# Mutating an antibody Fv against a DUF6626 family protein

The target was a DUF6626 family protein from Rhodobacterales.

Target sequence: MLLMESIYKKLKAESLVENAEAFSQKWCNRSRSWYAVQKCSNSDLSVQAAVACLRRSQARLIISHLQRKRLGSAIDAEIETLRDVISCLEAHLRDKHCILSVVPVEVRKPKML

Starting Fv, numbered sequentially along each chain: VH: QVQLVQSGAEVKKPGSSVKVSCKASGGSFSKYPLSWVRQAPGQGLEWMGWILSYVNVTNYAQKFQGRVIITADESSNTAYMELNSLKSEDTAVYYCAKSRGPLVLIGGRLHLGALGIWGQGTMVTVSS VL: DIVLTQTPLSLPVSLGDQASISCRSSQSLVDDYGENWLHWYLQKPGQSPKLLIYKASNRASGVPDRFSGSGSGTDFTLKISRVEAEDLGVYFCSQSYEIEDITFGAGTKLELK

A model of the two together, with the target as the first chain:
């Protein structure tokens, strides 16, 4: 499964994105058809699309955390999903594109007991 | 090392607005939170809000919500704080301050780093 | 809001004395990694605040080793082993445990007897 497909499904399951066209435009900063074209050609995230998606995921994570004060624990699943998406995008940029990013959000793994 | 240089002192009338600038040199602040903190004469420190310009997110202290606007211009490496509907109680020194590092997510909670670098401060006097 | 209570509010000293300043938080500041999001600042007369100690016990760059921080959870202490003239001013504790609730203690003025 392509990374972009895994990320799209995770975001859609949390209602963070409504369809593949919105994922292409709003999360990856690409044309409406980008996801469908990439999936058809078995092509995954480019550097530009991965950086756009990472930046959007980080922004949404911060906003979701601020909403947690108002909404309580109902938003915890959304926060966990965004943590996972950010980690996957960072790994993709590092492993596939050799980009060591300085990111505005440092995600740390939970401490083992 | 990053240095923060703020705009000069201002004298304002009640009901007006002020916009203070904070220019960074020696590095970018965009990936680390930049806070605004004020200090009334003879008083303690009061946090007003922060901006994380790389992702275009702001957060304001509840006391200032609706009166403060924090912005940044990445091309000039400059942040701004605008405070509207000024009252005499807004007379203070206004500081910008950059966090030491990025936001840190641990156990589903976001933490803000200590304010490692401070501007020189901008005196804003509100008098009739 | 997380309230920080500093004691004392005024601390008269002679040069060479040991000084101790307390900061008590209305709620715990320790994270899952055991780090405390409590910081100490010094504001000398006519100057901006400067970071002395971050995360309870870590000295900022350029801070002399006569400054030390300790404590965990709700109770924190800043100590100066031998007060020098350049140490005079107002000391603030501050917490940044949550990104939307940044608060400061009222300050402790360190001054000559």
């Amino acid at each position: 499964m392509l990374l972009m497909e895994s990320i799209y499904k995770k975001l859609k399951a949390e209602s963070l994105v409504e369809n593949a066209e919105a994922f292409s435009q709003k999360w990856c900063n690409r044309s409406r058809s980008w996801y469908a074209v990439q999936k058809c050609s078995n092509s995954d995230l480019s550097v530009q699309a991965a950086v756009a998606c990472l930046r959007r995921s980080q922004a949404r994570l911060i906003i979701s955390h601020l909403q947690r004060k108002r909404l309580g624990s109902a938003i915890d699943a959304e926060i966990e999903t965004l943590r996972d998406v950010i980690s996957c995008l960072e790994a993709h940029l590092r492993d596939k594109h050799c980009i060591l990013s300085v990111v505005p959000v440092e995600v740390r793994k939970p401490k083992m007991l | 090392q990053v240095q923060l240089v703020q705009s000069g002192a201002e004298v304002k009338k009640p009901g007006s607005s002020v916009k203070v600038s904070c220019k960074a040199s020696g590095g970018s602040f965009s990936k680390y939170p930049l806070s605004w903190v004020r200090q009334a004469p003879g008083q303690g420190l009061e946090w007003m809000g922060w901006i994380l310009s790389y992702v275009n997110v702001t957060n304001y202290a509840q006391k200032f919500q609706g009166r403060v606007i924090i912005t940044a211009d990445e091309s000039s490496n400059t942040a701004y704080m605008e405070l509207n509907s000024l009252k005499s109680e807004d007379t203070a020194v206004y500081y910008c301050a950059k966090s030491r590092g990025p936001l840190v997510l641990i156990g589903g909670r976001l933490h803000l780093g200590a304010l490692g670098i401070w501007g020189q401060g901008t005196m804003v006097t509100v008098s009739s | 809001d997380i309230v920080l209570t500093q004691t004392p509010l005024s601390l008269p000293v002679s040069l060479g004395d040991q000084a101790s300043i307390s900061c008590r938080s209305s709620q715990s500041l320790v994270d899952d990694y055991g780090e405390n999001w409590l910081h100490w600042y010094l504001q000398k007369p006519g100057q901006s605040p400067k970071l002395l100690i971050y995360k309870a016990s870590n000295r900022a760059s350029g801070v002399p080793d006569r400054f030390s921080g300790s404590g965990s959870g709700t109770d924190f202490t800043l100590k100066i082993s031998r007060v020098e003239a350049e140490d005079l001013g107002v000391y603030f504790c501050s917490q940044s445990y949550e990104i939307e609730d940044i608060t400061f203690g009222a300050g402790t003025k360190l001054e000559l007897k």

Every structure and binding effect described here was predicted by computation, not measured.

## Step 1: light-chain Y33Q

Light-chain Y33, in CDR-L1, was replaced with glutamine. The tyrosine had rested against the target's R108, K109 and K111 and hydrogen-bonded to the backbone of K109.

By the score, the variant was far inferior to the starting design, which remained the current lead. It could not be placed reliably on the target, so its contacts were unknown. Glutamine probably gave up the ring's packing against long basic side chains while offering nothing in return.

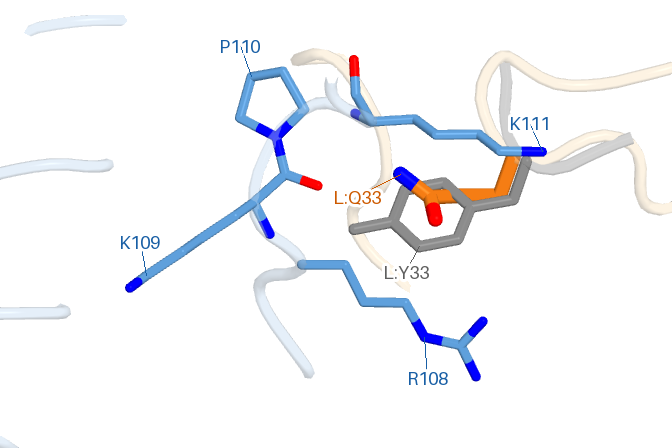
Light-chain Y33Q laid onto the starting pose, with the old side chain in gray, the new one in orange, and target R108, K109, P110 and K111 in blue. The close-ups each come from a single predicted structure, whose polar contacts are dashed; some don't hold up in repeat predictions, and the text doesn't count them.

## Step 2: heavy-chain L105Y

In CDR-H3, heavy-chain L105 became tyrosine. The leucine had touched target L61, R83 and V107, while its backbone hydrogen-bonded to those of target E106 and R108.

This design was superior by the score and became the current lead. Tyrosine kept all those contacts and also reached target I79, and heavy-chain V57 gained a contact with target I63. The larger side chain seemed to fill spare room without straining the backbone pairing.

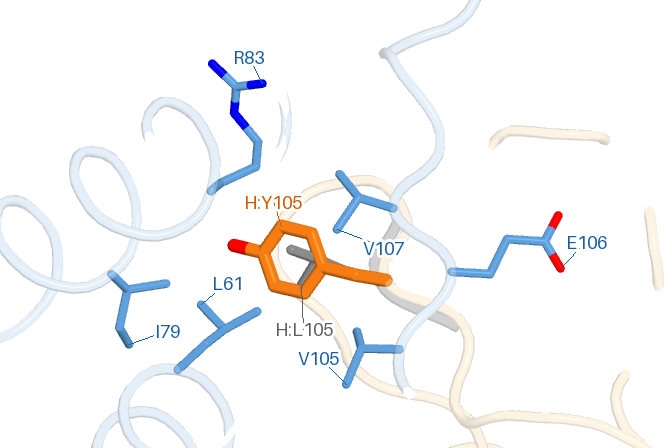
Heavy-chain L105Y among target L61, I79, R83 and V107.

## Step 3: heavy-chain Y54K

Lysine replaced heavy-chain Y54, a CDR-H2 residue that lay against target R55 and P104.

The result was inferior to the current lead and was dropped. Lysine still touched target P104 but no longer R55, and heavy-chain V57 lost target I63. Losing the arginine contact was the likely cost, perhaps worsened by bringing two positive charges together.

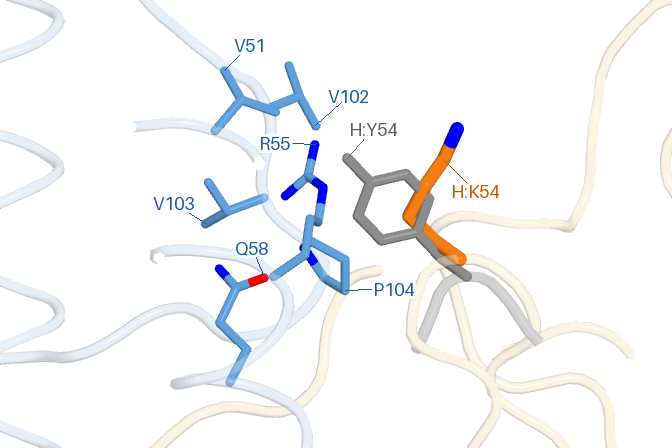
Heavy-chain Y54K beside target R55, Q58 and P104.

## Step 4: light-chain Y33E

Light-chain Y33, still against target R108, K109 and K111, was changed to glutamate.

The score put the variant about level with the current lead, so tyrosine stayed. The ring's packing and hydrogen bond gave way to a salt bridge with target R108, while light-chain E35 lost its own bridge to that arginine. Glutamate and glutamine are nearly the same size, so the contrast with step 1 suggested that negative charge could compensate for the ring, although the two were tried on different leads.

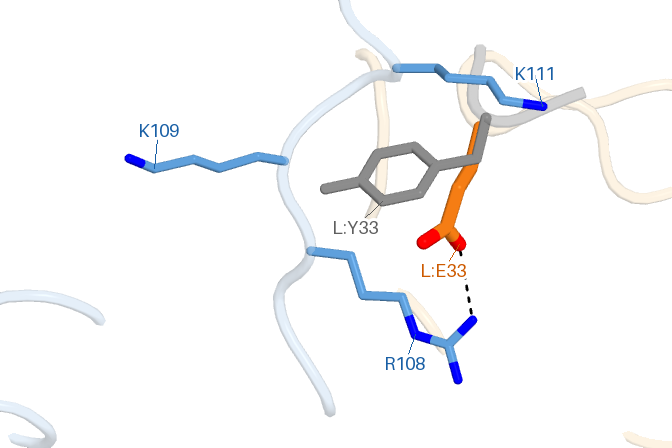
Light-chain Y33E with target R108, K109 and K111.

## Step 5: light-chain I99L

Light-chain I99 in CDR-L3, which contacted the target's helical residues H65 and L66, was swapped for its isomer leucine.

Little changed by the score, and the current lead stood. Leucine held on to target L66 but not H65, which implied that this position's contact with the histidine mattered little.

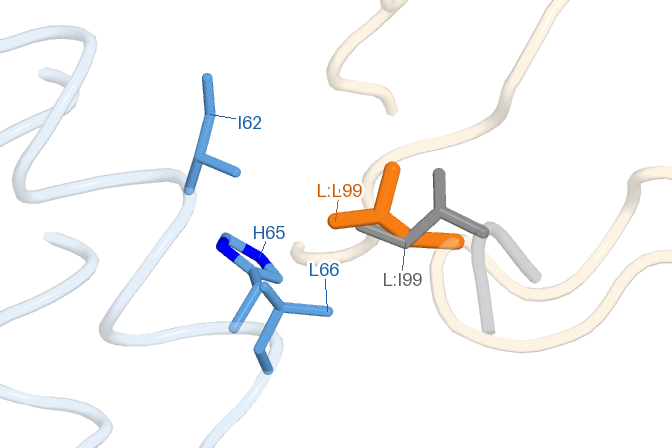
Light-chain I99L near target I62, H65 and L66.

## Step 6: heavy-chain V55F

Phenylalanine took the place of heavy-chain V55 in CDR-H2, where valine touched target A59 in the current lead.

The mutation was inferior by the score and was not kept. The ring reached widely, to target R55, Q58, A59, I62, P104 and V105, and heavy-chain K31 gained target P104. However, heavy-chain L52 lost target P104, and heavy-chain V57 lost target A59 and I62. The rigid ring apparently won its contacts by displacing its neighbours.

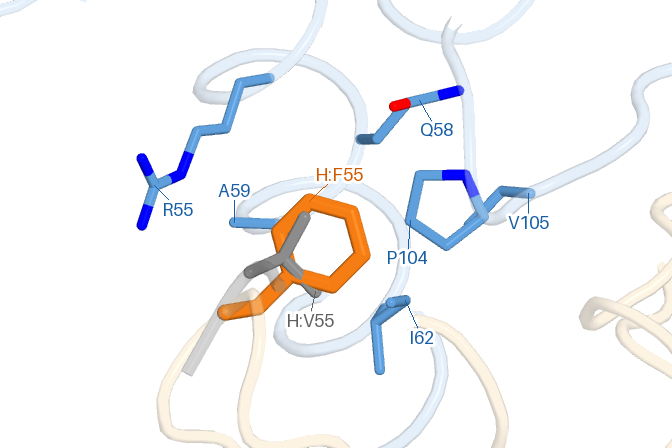
Heavy-chain V55F amid target R55, Q58, A59, I62 and P104.

## Step 7: heavy-chain K31R/L103W and light-chain Y33R

Heavy-chain K31R/L103W was combined with light-chain Y33R. Heavy-chain K31 in CDR-H1 had only grazed target V103 and P104. Heavy-chain L103 in CDR-H3 had touched target I62 and V105 and paired with the backbone of target P104 and E106, while light-chain Y33 lay along target R108, K109 and K111.

Far inferior by the score, the combination was discarded. Yet heavy-chain R31 touched target V102 and bonded to its backbone, and heavy-chain W103 kept the leucine's contacts. Heavy-chain W50 and I106 even gained packing. Light-chain R33 stayed in contact but put a positive charge next to target R108. That repulsion was a plausible cause, though no mutation was tested separately.

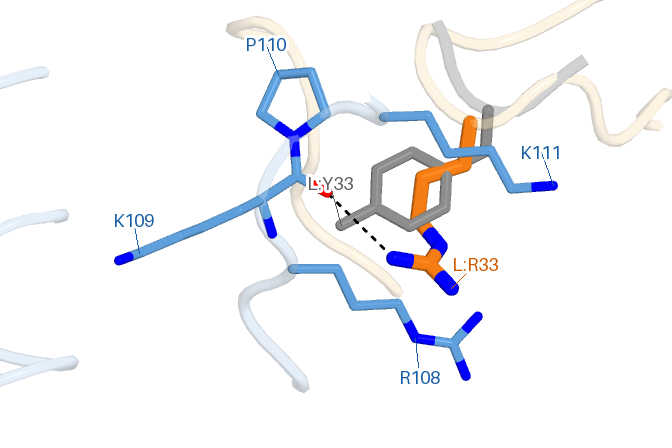
Light-chain Y33R alongside target R108, K109, P110 and K111.

## Step 8: heavy-chain Y54R/P102R/Y105L

Heavy-chain Y54R/P102R/Y105L introduced two arginines and undid step 2. Heavy-chain Y54 had touched target R55 and P104, heavy-chain P102 in CDR-H3 had touched target P104, and heavy-chain Y105 had met target L61, I79, R83 and V107.

The score ranked this variant far inferior, leaving the current lead in place. No dependable bound arrangement emerged, so contacts could not explain the result. Extra positive charge may have suited this basic surface poorly, but the individual effects could not be separated.

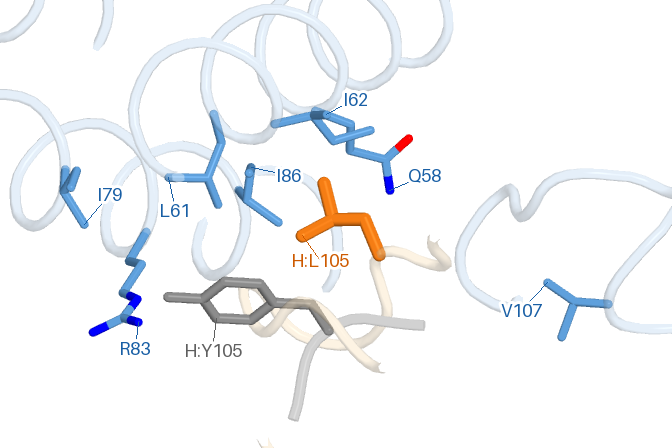
Heavy-chain Y105L with target L61, I79, R83 and V107.

## Step 9: heavy-chain L110N

Heavy-chain L110, a CDR-H3 residue sitting against target I62 and H65, was mutated to asparagine.

The variant was far inferior by the score and was set aside. Asparagine touched target H65 and hydrogen-bonded to it through both side chain and backbone, but lost target I62. Polar groups must shed water to bond at an interface, so the new bonds probably could not repay the lost hydrophobic packing.

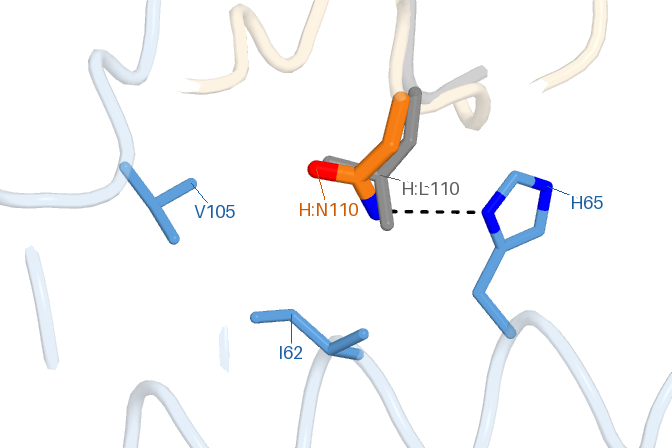
Heavy-chain L110N facing target I62, H65 and V105.

## Step 10: heavy-chain P102M

Methionine was substituted for heavy-chain P102, whose ring rested on target P104.

The current lead survived, as the variant scored inferior. Methionine touched both V103 and P104 of the target, and the backbone of heavy-chain G108 gained a hydrogen bond to target H65, so the contacts did not account for the decline. Proline restricts the backbone and may have helped hold CDR-H3 in shape.

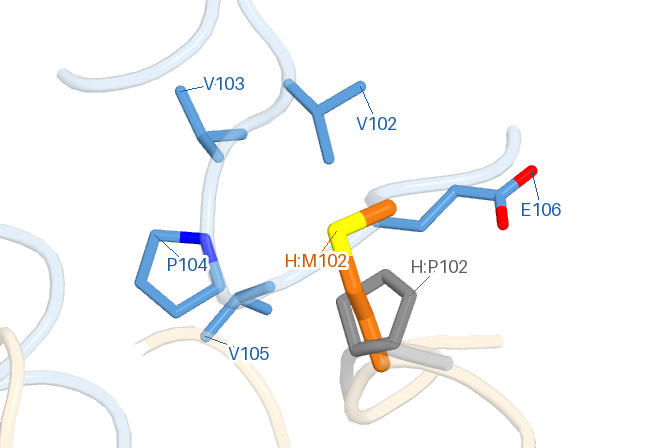
Heavy-chain P102M along target V102 to E106.

## Step 11: heavy-chain K31I

Heavy-chain K31, in only glancing contact with target V103 and P104, became isoleucine.

The two designs were comparable by the score, and lysine was retained. Isoleucine leaned on target V102, and light-chain E100 gained a contact with target L66. The mutated position seemed too peripheral for such packing to matter.

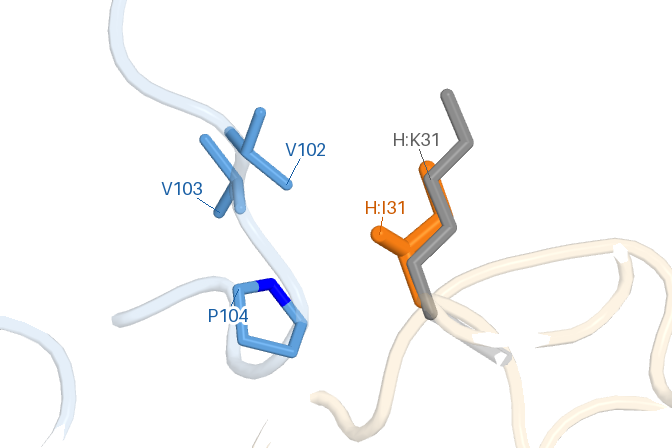
Heavy-chain K31I near target V102, V103 and P104.

## Step 12: heavy-chain L34I/Y105L and light-chain Y33E

This step joined heavy-chain L34I/Y105L with light-chain Y33E. Heavy-chain L34 in CDR-H1 had no consistent contact with the target. Heavy-chain Y105 touched target L61, I79, R83 and V107, and light-chain Y33 touched target R108, K109 and K111.

By the score the set was far inferior, and none of it was carried forward. Heavy-chain I34 still made no lasting contact, and heavy-chain L105 lost target I79. Light-chain E33 touched target K111 and again took over the salt bridge to target R108 from light-chain E35. Undoing step 2 probably contributed, but the contacts did not explain so large a drop.

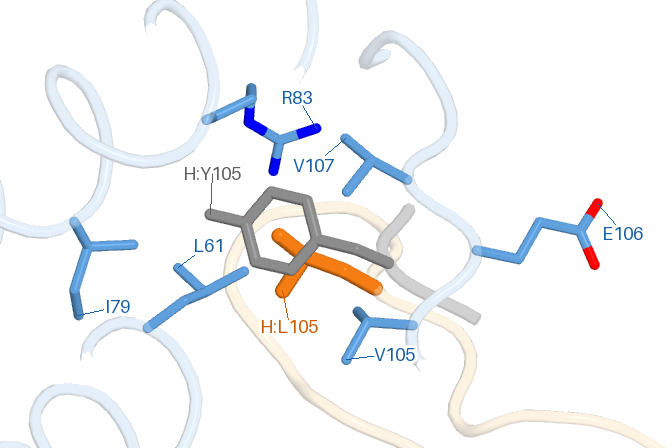
Heavy-chain Y105L beside target L61, I79, R83 and V105 to V107.

## Step 13: heavy-chain V55L

Heavy-chain V55, whose partner was target A59, was lengthened to leucine.

Superior by the score, this variant became the current lead, now carrying heavy-chain V55L/L105Y. Leucine kept target A59 and added R55, Q58 and P104. Light-chain E100 gained target L66, while heavy-chain V57 lost target I63. Unlike phenylalanine, leucine left heavy-chain L52 on target P104 and heavy-chain V57 on target A59 and I62, suggesting that it added reach with less crowding.

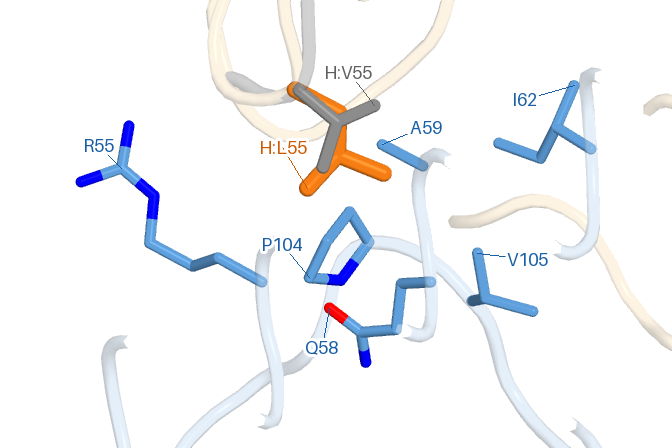
Heavy-chain V55L among target R55, Q58, A59 and P104.

## Step 14: heavy-chain Y54N

Asparagine replaced heavy-chain Y54, which touched target R55 and P104 and now also hydrogen-bonded to that arginine through its backbone.

The variant came out inferior by the score, and the current lead was unchanged. Only the contact with target P104 remained. As with lysine in step 3, letting go of target R55 was the likely reason.

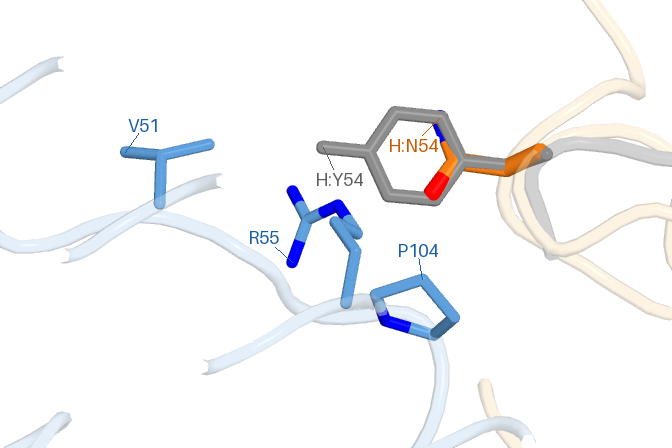
Heavy-chain Y54N with target V51, R55 and P104.

## Step 15: heavy-chain P102L

Heavy-chain P102, still against target P104, was changed to leucine.

The score judged leucine inferior, so proline stayed. Leucine touched the same target residue, leaving no lost contact to blame. Together with step 10, this pointed to a role for proline in shaping the loop.

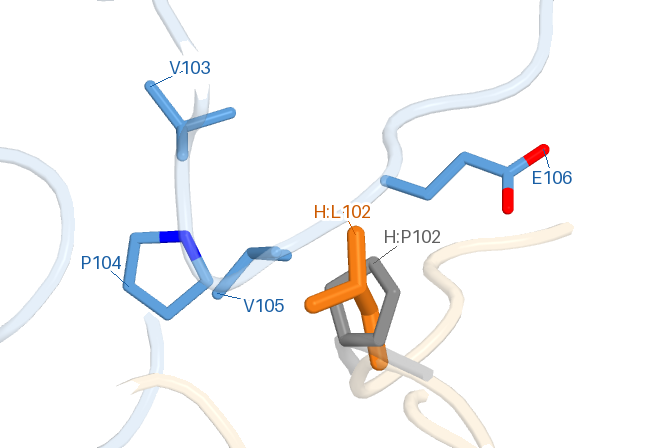
Heavy-chain P102L next to target V103 to E106.

## Step 16: heavy-chain Y54N/L110Y and light-chain E98D

Heavy-chain Y54N/L110Y was paired with light-chain E98D. Beforehand, heavy-chain Y54 engaged target R55 and P104, heavy-chain L110 covered target I62 and H65, and light-chain E98 in CDR-L3 formed a salt bridge with target K69.

The combination was superior by the score, and all three mutations entered the current lead. Heavy-chain Y110 kept target I62 and H65, added L61 and hydrogen-bonded to Q58. Heavy-chain N54 touched target P104 and, unlike in step 14, hydrogen-bonded to target R55 through side chain and backbone. The shorter light-chain D98 lost the salt bridge.

Nearby contacts shifted too. Heavy-chain K31 and V104 gained target P104 and E106, respectively, and heavy-chain Y105 hydrogen-bonded to target H65. Heavy-chain L55 lost target A59, while target P104 lost its packing with heavy-chain P102 and its backbone bond to heavy-chain L103.

Heavy-chain Y110 offered an attractive explanation, since it added a hydrogen bond while preserving the packing lost in step 9. It was never tested alone, however, so the credit belonged to the whole set.

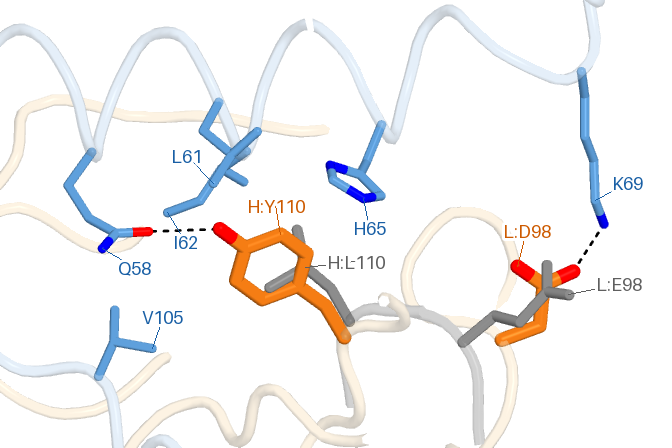
Heavy-chain L110Y and light-chain E98D with target Q58, L61, I62, H65 and K69.

## Step 17: heavy-chain T58K

Heavy-chain T58 in CDR-H2, which only brushed target L66, became lysine.

The score was essentially unchanged, and the current lead was kept. Lysine made the same faint contact, so this side chain probably contributed little to the interface.

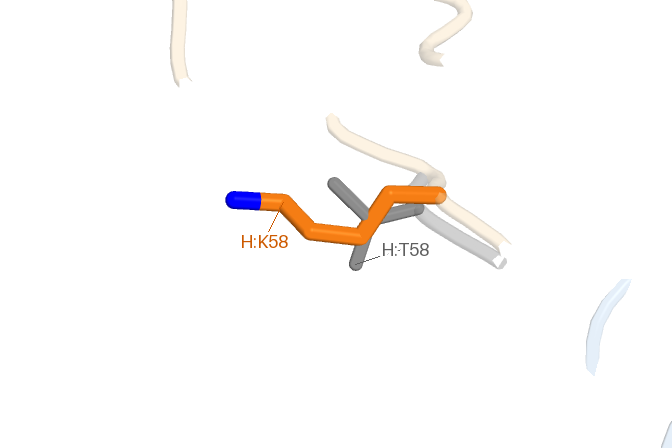
Heavy-chain T58K, with no target residue near enough to be drawn.

## The resulting design

The best design was the lead from step 16, carrying heavy-chain Y54N/V55L/L105Y/L110Y and light-chain E98D. It was far superior to the start by the score, and its interface was predicted with confidence.

Final sequence: VH: QVQLVQSGAEVKKPGSSVKVSCKASGGSFSKYPLSWVRQAPGQGLEWMGWILSNLNVTNYAQKFQGRVIITADESSNTAYMELNSLKSEDTAVYYCAKSRGPLVYIGGRYHLGALGIWGQGTMVTVSS VL: DIVLTQTPLSLPVSLGDQASISCRSSQSLVDDYGENWLHWYLQKPGQSPKLLIYKASNRASGVPDRFSGSGSGTDFTLKISRVEAEDLGVYFCSQSYDIEDITFGAGTKLELK

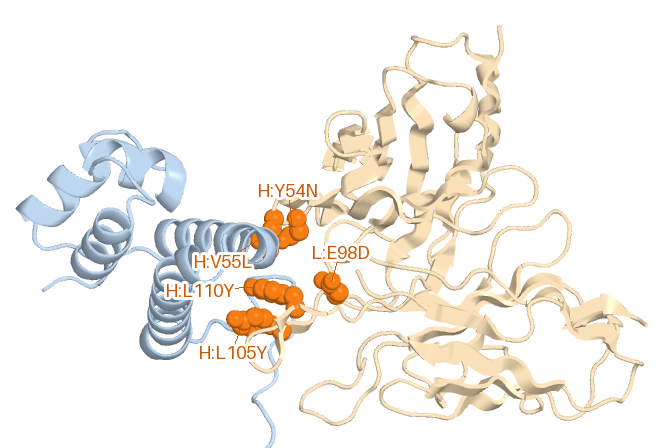
The whole final complex, with the target in pale blue, the binder in pale orange, and side chains that differ from the start as orange spheres.

## What this target wanted from a binder

The predictions favored a CDR-H3 whose backbone paired with target E106 and R108 through heavy-chain positions 103 and 105, and whose side chains covered the helical patch of target L61, I62 and H65. Tyrosine was preferred to leucine at heavy-chain 105. Heavy-chain 110 appeared to need a large nonpolar surface, supplied by leucine or, in the best combination, tyrosine. At heavy-chain 102, proline was favored over methionine and leucine.

In CDR-H2, leucine suited heavy-chain 55 better than valine or phenylalanine. Heavy-chain 54 fared best when it engaged target R55, as tyrosine did and as asparagine did only alongside other mutations. Facing the target's basic R108, K109 and K111, light-chain 33 accepted tyrosine or glutamate. Single mutations at heavy-chain 31 and 58 and light-chain 99 made little difference.

The predictions disfavored glutamine at light-chain 33, asparagine at heavy-chain 110 and a bulky ring at heavy-chain 55. Positive charge near target R55 or R108 also looked best avoided, though much of that evidence came from combined mutations. Added contacts did not improve predicted binding when they seemed to cost neighbouring packing or loop shape.